# What One Bacterial Surface Asks of an Antibody

## The surface under the binder

The target is an HTH crp-type domain-containing protein from Bacteria, and the binder covers a patch made of a strand pair, the loops beside it and the helices at its edge. Domains of this family typically bind DNA. The binder is an antibody Fv with a heavy chain and a light chain, each numbered sequentially from its first residue.

Target sequence: MINLNLFANDTYKLLKFLYDNQIQVKEDYYVVLSQQEIADILHYSKLKTNNIMKDLRNNDFITTFNNKRGKYMITNKGYKVIEILERKY

Starting design, heavy chain and light chain: VH: QVQLQESGPGLVKPSETLSVTCTVSGGSVKIEYGYLGWIRQPPGKGLEWIGSIYHDEDALYNPSLKSRVTISVDTSKNQFSLKLSSVTAADTAVYYCARNEWVLRRSSGGPTYELRAHWGQGTLVTVSS VL: DIQMTQSPSTLSASVGDSVTITCRASQSIYNHLAWYQQKPGKAPKLLIYKAKNLESGVPSRFSGSGSGTEFTLTISSLQPDDFATYYCQQLLKAPFTFGQGTKLEIK

Predicted starting complex, target first:
């Protein structure tokens, strides 16, 4: 189940940023940026970025790739959110 | 400026092994994020992905060719190669090498990864008795 | 395998026209799509990656849109240099298949 209430304002903006900044290696797609780099780009505080990233992870919209620092993957659930919200119905 | 150049045999007899080598200049065959690839195009037809090789020298191959294809890297010569065994007339094509690299670009809006793609000019390999 | 279907197969247009080429995937590929231009006797040239991102050095009259299963390449204000064959390629999972191509011809 996708609860879209989580994606009001800044949470969607961060997920969309991850979606737009993926690279591909083989069949894997991940963002290679630290949370500090993400915070700097989005003009968020480190605390705000950490909280949003934690919410996205805890709700299974993102995960880490091979438990490596600064490598974030979007799950199938995260992709579905992007597809729903980008279509604008 | 990255440049790629294919070198191949031109003519190969049926059942033999087709071998094409790509020489890279202005850049390395060792790329952390990206791949080195082979694509072919039969005369007058569309493009077919053959396979790609990665930083760890792991490769992905088109399943339609998998038992017959090998891609390898020679870092000392800054080259990568395609071998296709047991060829038939259906393997007649222009063979292209490609290098795709994700490059971090820093700007006032912050760092982003951009894709940089380079292709060789292609080399025709004809399979004929 | 993910099949990529382009339409139309051939398109006739005049200099100054705007044209749209469509690419359809047999299943969702999210935004993992590239567009290429190929002129006779030349290698393909990357135009657009991740469905919408313009490759460096490509004129801004080229643009890409779409996600999921339907994608478009739009060329506004056609120039003589734009008459070529165009291919899409899905990059979600191997084999990384191409569409069959769209030939853009001068009217």
């Amino acid at each position: 189940m996708i609860n879209l209430n989580l994606f009001a304002n800044d949470t969607y903006k961060l997920l969309k940023f991850l979606y737009d900044n993926q690279i591909q290696v083989k069949e894997d797609y991940y963002v290679v940026l630290s949370q500090q780099e993400i915070a700097d780009i989005l003009h968020y505080s480190k605390l705000k970025t950490n909280n949003i990233m934690k919410d996205l992870r805890n709700n299974d919209f993102i995960t880490t790739f091979n438990n490596k620092r600064g490598k974030y993957m979007i799950t199938n659930k995260g992709y579905k959110v992007i597809e729903i919200l980008e279509r604008k119905y | 400026q990255v440049q790629l150049q294919e070198s191949g045999p031109g003519l190969v007899k049926p059942s033999e092994t087709l071998s094409v080598t790509c020489t890279v200049s202005g850049g390395s065959v060792k790329i952390e994020y990206g791949y080195l690839g082979w694509i072919r195009q039969p005369p007058g037809k569309g493009l077919e992905w053959i396979g790609s090789i990665y930083h760890d020298e792991d490769a992905l191959y088109n399943p339609s060719l998998k038992s017959r294809v090998t891609i390898s890297v020679d870092t000392s010569k800054n080259q990568f190669s395609l071998k296709l065994s047991s060829v038939t007339a259906a393997d007649t094509a222009v063979y292209y090498c490609a290098r795709n690299e994700w490059v971090l670009r820093r700007s006032s809006g912050g760092p982003t990864y951009e894709l940089r793609a380079h292709w060789g000019q292609g080399t025709l390999v004809t399979v004929s008795s | 395998d993910i099949q990529m279907t382009q339409s139309p197969s051939t398109l006739s247009a005049s200099v100054g026209d705007s044209v749209t080429i469509t690419c359809r995937a047999s299943q969702s590929i999210y935004n993992h799509l590239a567009w290429y231009q190929q002129k006779p006797g030349k290698a393909p040239k990357l135009l657009i990656y991740k469905a919408k991102n313009l490759e460096s050095g490509v004129p801004s009259r080229f643009s890409g849109s779409g996600s999921g299963t339907e994608f478009t390449l739009t060329i506004s204000s056609l120039q003589p240099d734009d008459f070529a064959t165009y291919y899409c390629q899905q990059l979600l999972k191997a084999p990384f298949t191409f569409g069959q191509g769209t030939k853009l011809e001068i009217k």

At the centre of the patch, target residues I23, Q24, V25, Y29, Y30 and V32 lie in strands. Greasy I23 and V32 meet heavy-chain Y33 and Y113, while target L33 and I41 meet heavy-chain P111. To one side is a charged corner, K26 and E27, facing heavy-chain CDR-H2 and part of light-chain CDR-L3. To the other, target helices offer Y19, D20, N76, Y79 and E83, mostly to the light chain.

Every structure and every verdict here is computed; the verdicts reflect predicted interface quality, and no experiment stands behind them. Each variant is compared with the baseline, the best design so far, which is at first the starting design. Try answering each question before reading on.

## Heavy-chain CDR-H3 over the central strand

Q: What does heavy-chain G110S do to the strength of the complex? G110 sits in CDR-H3, where it only grazes the target's I41.

A: Nothing notable is predicted, and the baseline stays. S110 grazes I41 just as glycine does. The likely reason is that a small polar side chain adds little beside a greasy isoleucine.

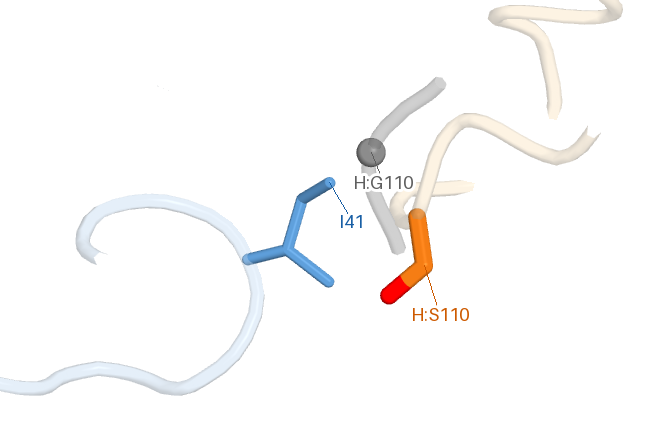
Close-up of heavy-chain G110S, old side chain gray and new one orange, with target residue I41 in blue. The close-ups each come from a single predicted structure, whose polar contacts are dashed; some don't hold up in repeat predictions, and the text doesn't count them.

Q: Good or bad for binding: heavy-chain W102Y? In the baseline, this CDR-H3 tryptophan lies against the target's I23, and its side chain hydrogen-bonds to the backbone of Q24.

A: Neither good nor bad, by prediction; the baseline is kept. Y102 rests against both I23 and Q24 but no longer makes the hydrogen bond. Tyrosine is also a large aromatic, which probably lets it cover the same spot.

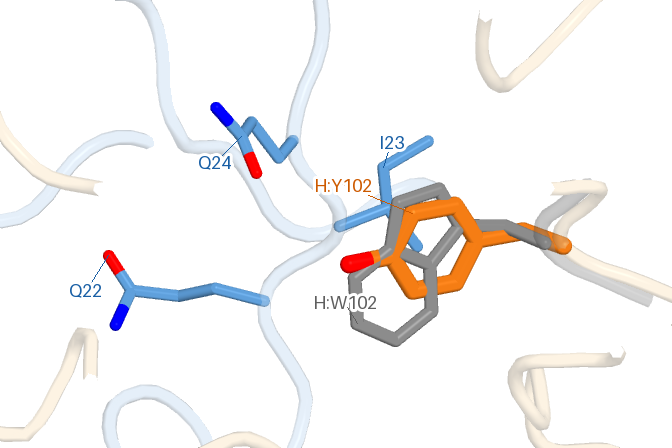
Close-up of heavy-chain W102Y with target residues Q22, I23 and Q24.

## The K26 corner and the light-chain loops

Q: Does heavy-chain Y54S + light-chain Y30W strengthen the binding of the binder to the target? Y54, in CDR-H2, lies against the target's K26. Y30, in CDR-L1, hydrogen-bonds to N76 and leans on Y79 and E83.

A: No, predicted binding stays about the same, and the baseline is unchanged. S54 hydrogen-bonds to K26 while still touching it, and W30 covers Y79, K80 and E83 without the bond to N76. Nearby, heavy-chain D56 loses its salt bridge with K26, while heavy-chain Y35 and light-chain L91 settle against Q24. Contacts lost and gained seem to offset each other, though the pair cannot show what either mutation does alone.

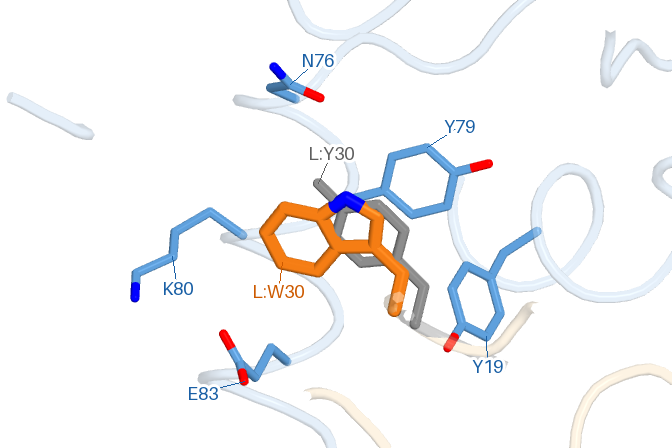
Close-up of light-chain Y30W with target residues Y19, N76, Y79, K80 and E83.

Q: Would the light-chain F96L variant bind the target better or worse than the baseline? F96 is a CDR-L3 residue lying against the target's E27.

A: Neither; the two are predicted to be about the same, so the baseline stands. L96 has no steady contact with the target. The A94 backbone hydrogen bond to E27 also goes, as does heavy-chain L60's contact with K26, but light-chain K52 gains a salt bridge with D20. An aromatic ring beside a charged glutamate is probably not a strong contact to lose.

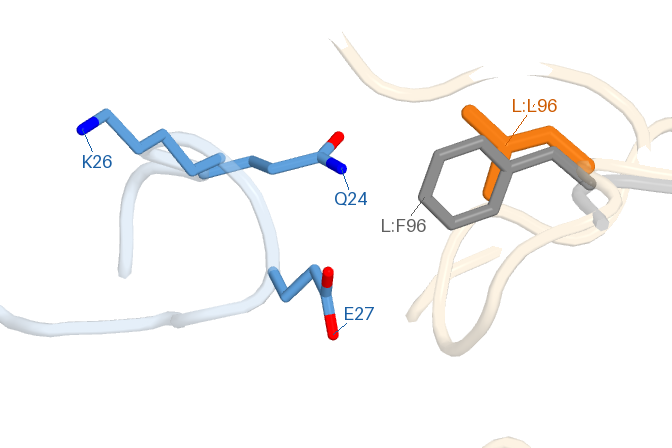
Close-up of light-chain F96L with target residues Q24, K26 and E27.

## Both chains across the centre and its rim

Q: Would you kindly tell me whether the heavy-chain W102V + light-chain L91E variant is a gain or a loss for binding, in your view? W102 covers the target's I23 and hydrogen-bonds to the backbone of Q24. L91, in CDR-L3, uses its own backbone to hydrogen-bond to Q24 and Y29.

A: Seemingly a loss, as predicted, and the baseline is retained. The model cannot place either new side chain reliably, so there are no new contacts to read. A plausible reason is that valine gives up the broad aromatic surface while glutamate brings a charge into the centre, but the pair does not show which matters more.

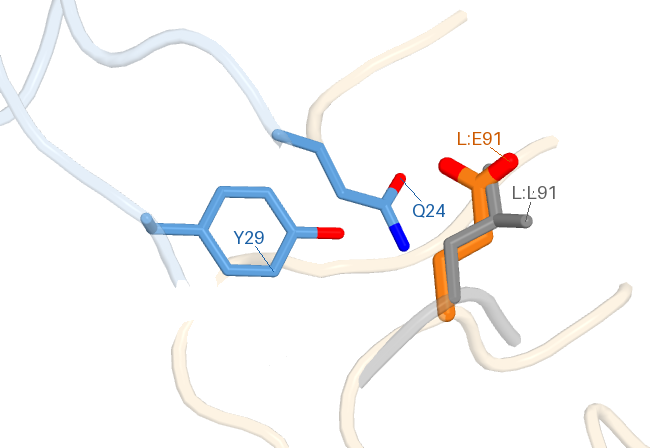
Close-up of light-chain L91E with target residues Q24 and Y29.

Q: What is the net effect on binding when the baseline is altered to give the heavy-chain R106G variant? R106, in CDR-H3, forms a salt bridge with the target's E37.

A: No net effect is predicted, and the baseline remains. G106 has no side chain to reach E37, so the salt bridge is gone. This suggests that the charge pair contributes little to the predicted binding.

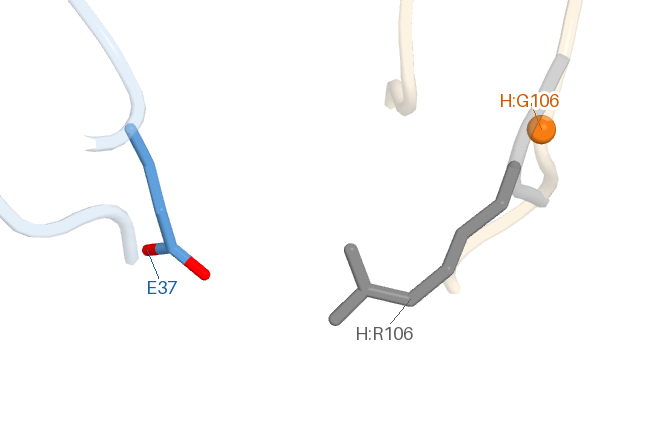
Close-up of heavy-chain R106G with target residue E37.

Q: What does heavy-chain Y54N + light-chain K52R do to the strength of the complex? Y54 lies against the target's K26. K52, in CDR-L2, forms a salt bridge with E86 but also sits near K16, which carries the same charge.

A: It weakens it, and by a large margin in the prediction; the baseline is not replaced. Neither new residue has a trustworthy position in the model. The contacts do not explain so large a drop, especially as K52R keeps the positive charge, and the two mutations cannot be separated.

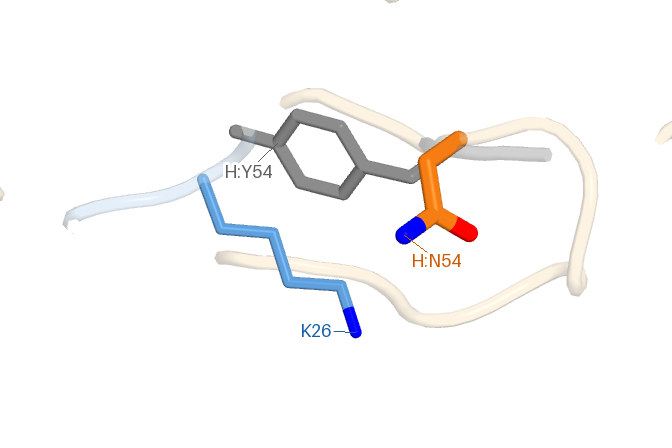
Close-up of heavy-chain Y54N, the variant laid onto the earlier design's pose, with target residue K26.

Q: Good or bad for binding: heavy-chain R106K + light-chain L91Q? R106 pairs with the target's E37, and L91 hydrogen-bonds through its backbone to Q24 and Y29.

A: Neither good nor bad is the prediction, and the baseline carries on. K106 finds no steady partner, whereas Q91 keeps both backbone hydrogen bonds. Those bonds do not depend directly on the side chain, which may be why an uncharged glutamine is accepted.

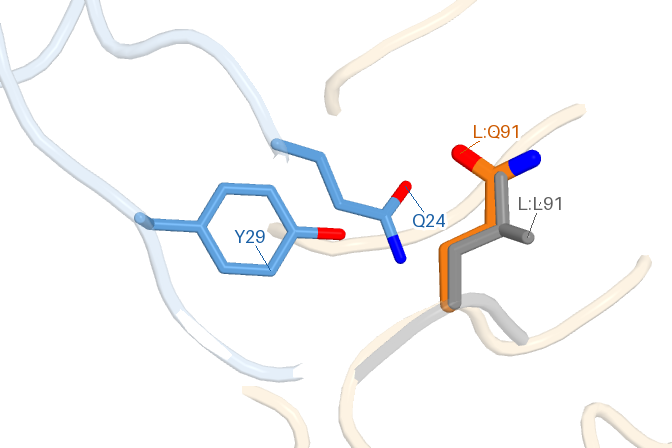
Close-up of light-chain L91Q with target residues Q24 and Y29.

Q: Does heavy-chain W102K + heavy-chain Y113V strengthen the binding of the binder to the target? Both residues are in CDR-H3. W102 covers the target's I23 and bonds to the backbone of Q24, while Y113 lies against I23 and V32.

A: No, binding is predicted to get weaker, and the baseline holds. K102 hydrogen-bonds to the backbone of Q22 and touches Q22 and I23, but V113 merely grazes N21. Heavy-chain Y54 and L104 and light-chain H32 gain contacts with V25, L33 and Y79, while the D56 salt bridge with K26 is among those lost. The likely cost is aromatic surface over I23 and V32, with the share of each mutation unknown.

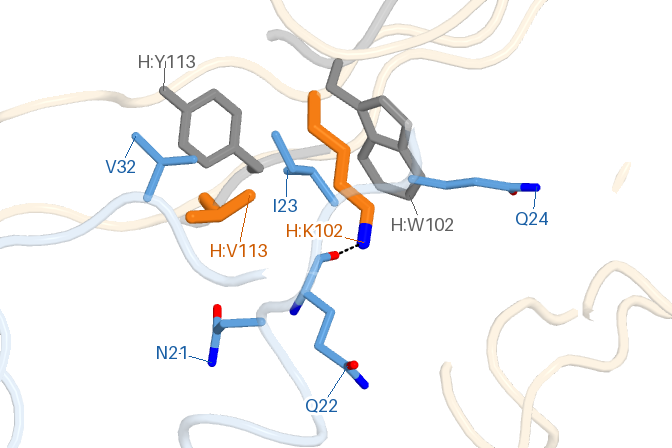
Close-up of heavy-chain W102K and Y113V with target residues N21, Q22, I23, Q24 and V32.

Q: Would the light-chain K52H + light-chain L91F variant bind the target better or worse than the baseline? K52 bridges to the target's E86 while sitting near K16, and L91 makes backbone hydrogen bonds to Q24 and Y29.

A: Neither; predicted binding is about the same, and the baseline is kept. H52 has no steady contact. F91 rests against Q24, but the two backbone bonds are gone. Light-chain N31 now hydrogen-bonds to the backbone of Y19, and H32 lies against Y79, so new contacts may be making up for lost ones.

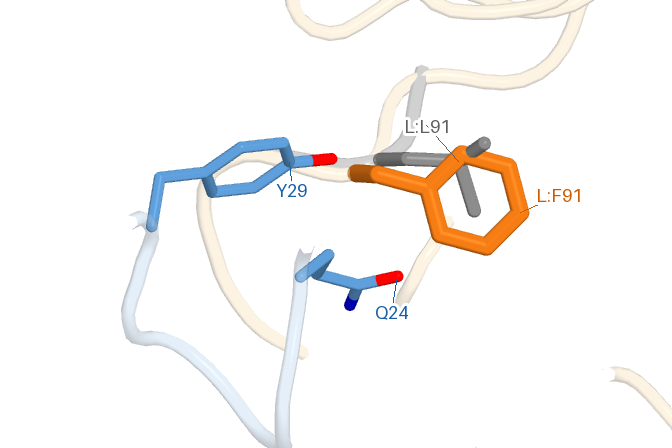
Close-up of light-chain L91F with target residues Q24 and Y29.

Q: Would you kindly tell me whether the heavy-chain R106K variant is a gain or a loss for binding, in your view? Here the mutation stands alone, replacing the arginine that pairs with the target's E37.

A: Seemingly neither; the prediction is a wash, and the baseline stays put. K106 keeps the positive charge but makes no steady contact with E37. As with glycine at this position, losing the salt bridge appears to cost little.

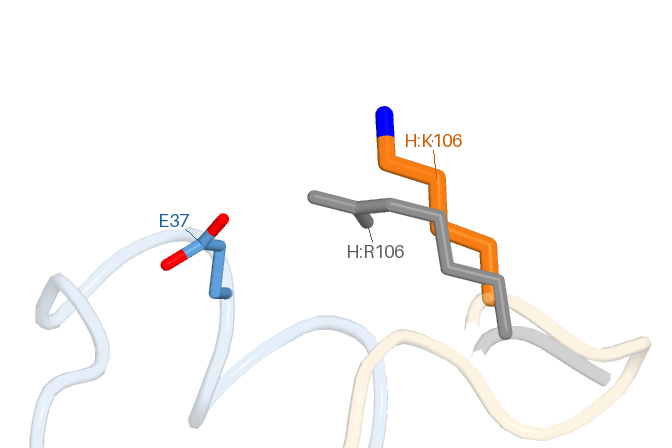
Close-up of heavy-chain R106K with target residue E37.

## Charged and polar edges

Q: What is the net effect on binding when the baseline is altered to give the heavy-chain D56E + heavy-chain D58S variant? Both CDR-H2 aspartates form salt bridges with the target's K26, and D58 also lies against it.

A: No net effect is predicted, so the baseline is unchanged. E56 makes no steady contact, and S58 replaces its salt bridge with a hydrogen bond to K26. One polar contact with this lysine may serve about as well as two charge pairs.

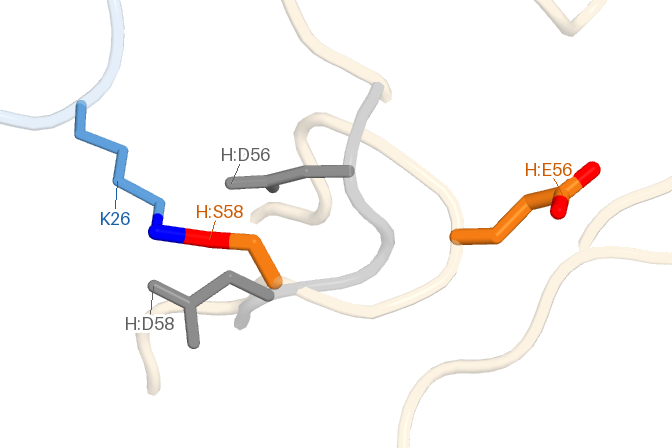
Close-up of heavy-chain D56E and D58S with target residue K26.

Q: What does heavy-chain Y54I + light-chain Y30E do to the strength of the complex? Y54 touches the target's K26. Y30 bonds to N76 and leans on Y79 and E83.

A: Nothing notable, according to the prediction, and the baseline stands. I54 rests against V25 and K26, while E30 touches only Y79. The D56 and D58 salt bridges with K26 disappear, but heavy-chain E57 forms one instead, and heavy-chain Y35 reaches Q24 and K26. The replacement acid probably helps keep K26 satisfied; the separate effects remain unknown.

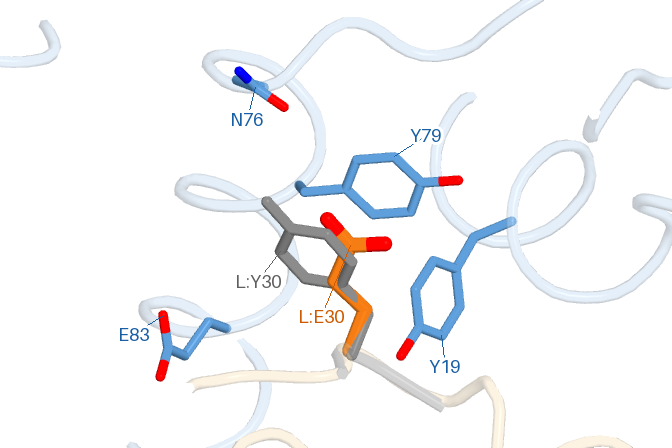
Close-up of light-chain Y30E with target residues Y19, N76, Y79 and E83.

Q: Good or bad for binding: light-chain S28R? S28, in CDR-L1, hydrogen-bonds to the target's E83.

A: Neither good nor bad in the prediction, and the baseline continues. R28 forms a salt bridge with the same glutamate. Opposite charges suit each other, but serine already offers E83 a polar partner, so the exchange may bring little.

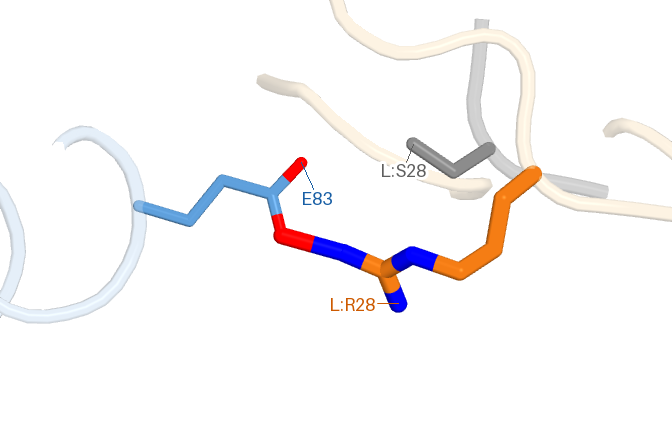
Close-up of light-chain S28R with target residue E83.

## From CDR-H1 and CDR-L1 back to the centre

Q: Does heavy-chain Y35D strengthen the binding of the binder to the target? Y35 is in CDR-H1 and has no steady contact with the target in the baseline.

A: Yes, it is predicted to strengthen binding, and this variant becomes the new baseline. D35 makes no steady target contact either. The mutation acts alone, so the gain belongs to it, but the contacts do not explain how it arises.

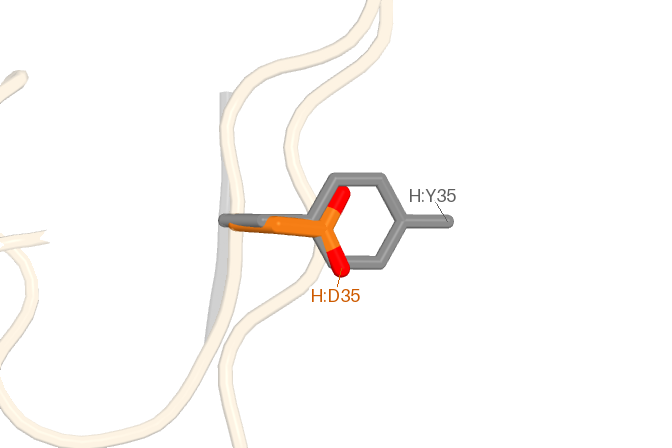
Close-up of heavy-chain Y35D, with no target residue close enough to be drawn.

Q: Would the light-chain N31L variant bind the target better or worse than the baseline, which now carries D35? N31, in CDR-L1, lies against the target's Y19.

A: Neither; the prediction puts them about level, and the D35 baseline stays. L31 still rests against Y19. Light-chain Y30 trades its hydrogen bond to N76 for contact with E83, and heavy-chain P111 reaches L33. Leucine probably suits the tyrosine ring about as well as asparagine does.

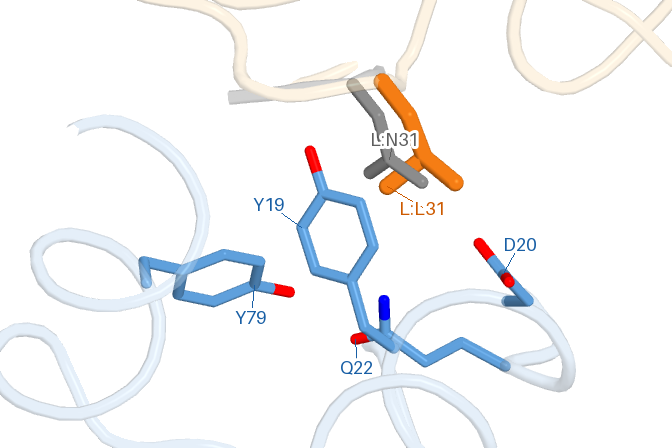
Close-up of light-chain N31L with target residues Y19, D20, Q22 and Y79.

Q: Would you kindly tell me whether the heavy-chain W102Y + light-chain L92K variant is a gain or a loss for binding, in your view? In the current baseline, W102 lies against the target's I23 and Q24 and bonds to the backbone of Q24. L92, in CDR-L3, just grazes E27.

A: Seemingly a gain, as predicted, and the variant takes over as the baseline. Y102 keeps its contact with I23 and Q24 without the hydrogen bond, K92 still only grazes E27, and heavy-chain L60 lets go of E27. Lysine's positive charge near that glutamate may help. W102Y alone made no notable difference earlier, but that was before D35, so the credit cannot be assigned.

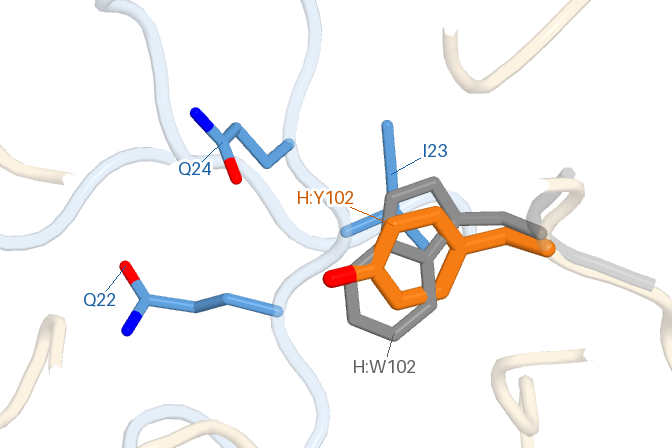
Close-up of heavy-chain W102Y with target residues Q22, I23 and Q24.

## The complete interface

The last variant is the overall best. It combines heavy-chain Y35D and W102Y with light-chain L92K, and is predicted to bind far better than the starting design.

Final design, heavy chain and light chain: VH: QVQLQESGPGLVKPSETLSVTCTVSGGSVKIEYGDLGWIRQPPGKGLEWIGSIYHDEDALYNPSLKSRVTISVDTSKNQFSLKLSSVTAADTAVYYCARNEYVLRRSSGGPTYELRAHWGQGTLVTVSS VL: DIQMTQSPSTLSASVGDSVTITCRASQSIYNHLAWYQQKPGKAPKLLIYKAKNLESGVPSRFSGSGSGTEFTLTISSLQPDDFATYYCQQLKKAPFTFGQGTKLEIK

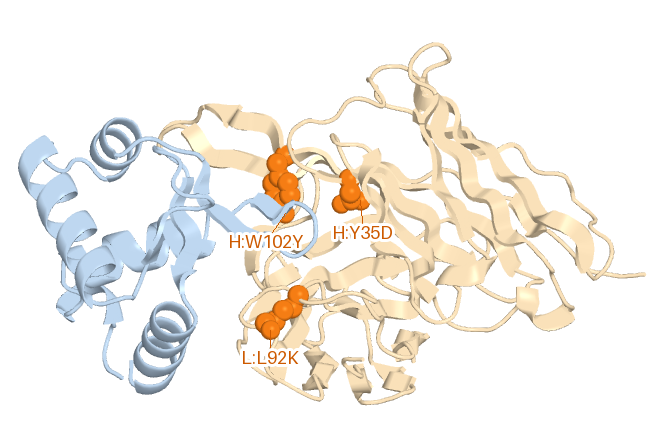
The whole final complex, target pale blue and binder pale orange, with the side chains that differ from the start as orange spheres.

## What this target wants from a binder

The predictions favor an aromatic centre. Heavy-chain position 102 accepts tryptophan or tyrosine over the target's I23 and Q24, while valine and lysine appear there only in weaker pairs. Tyrosine at heavy-chain 113 covers I23 and V32, and its one replacement, valine, belongs to one of those pairs. Heavy-chain Y33 shares this greasy patch but is never varied, so its importance is only inferred.

Around the target's K26, acidic or polar CDR-H2 side chains fit, and no single salt bridge looks essential. Heavy-chain position 54 tolerates serine or isoleucine in the pairs tried, but asparagine arrives with the steepest predicted loss, shared with light-chain K52R. That pairing is best avoided, without blaming either half.

On the light chain, position 91 tolerates glutamine and phenylalanine in pairs, whereas glutamate comes with a loss, so a buried acid there is a risk. Positions 28, 30, 31 and 96 are forgiving in the changes tried. Lysine at position 92, near the target's E27, is promising but unproven on its own.

Heavy-chain R106 seems dispensable: neither glycine nor lysine keeps its salt bridge with E37, and neither shifts the prediction. Aspartate at heavy-chain position 35 is favored even though it touches nothing on the target, a reminder that a contact list does not capture everything behind a prediction.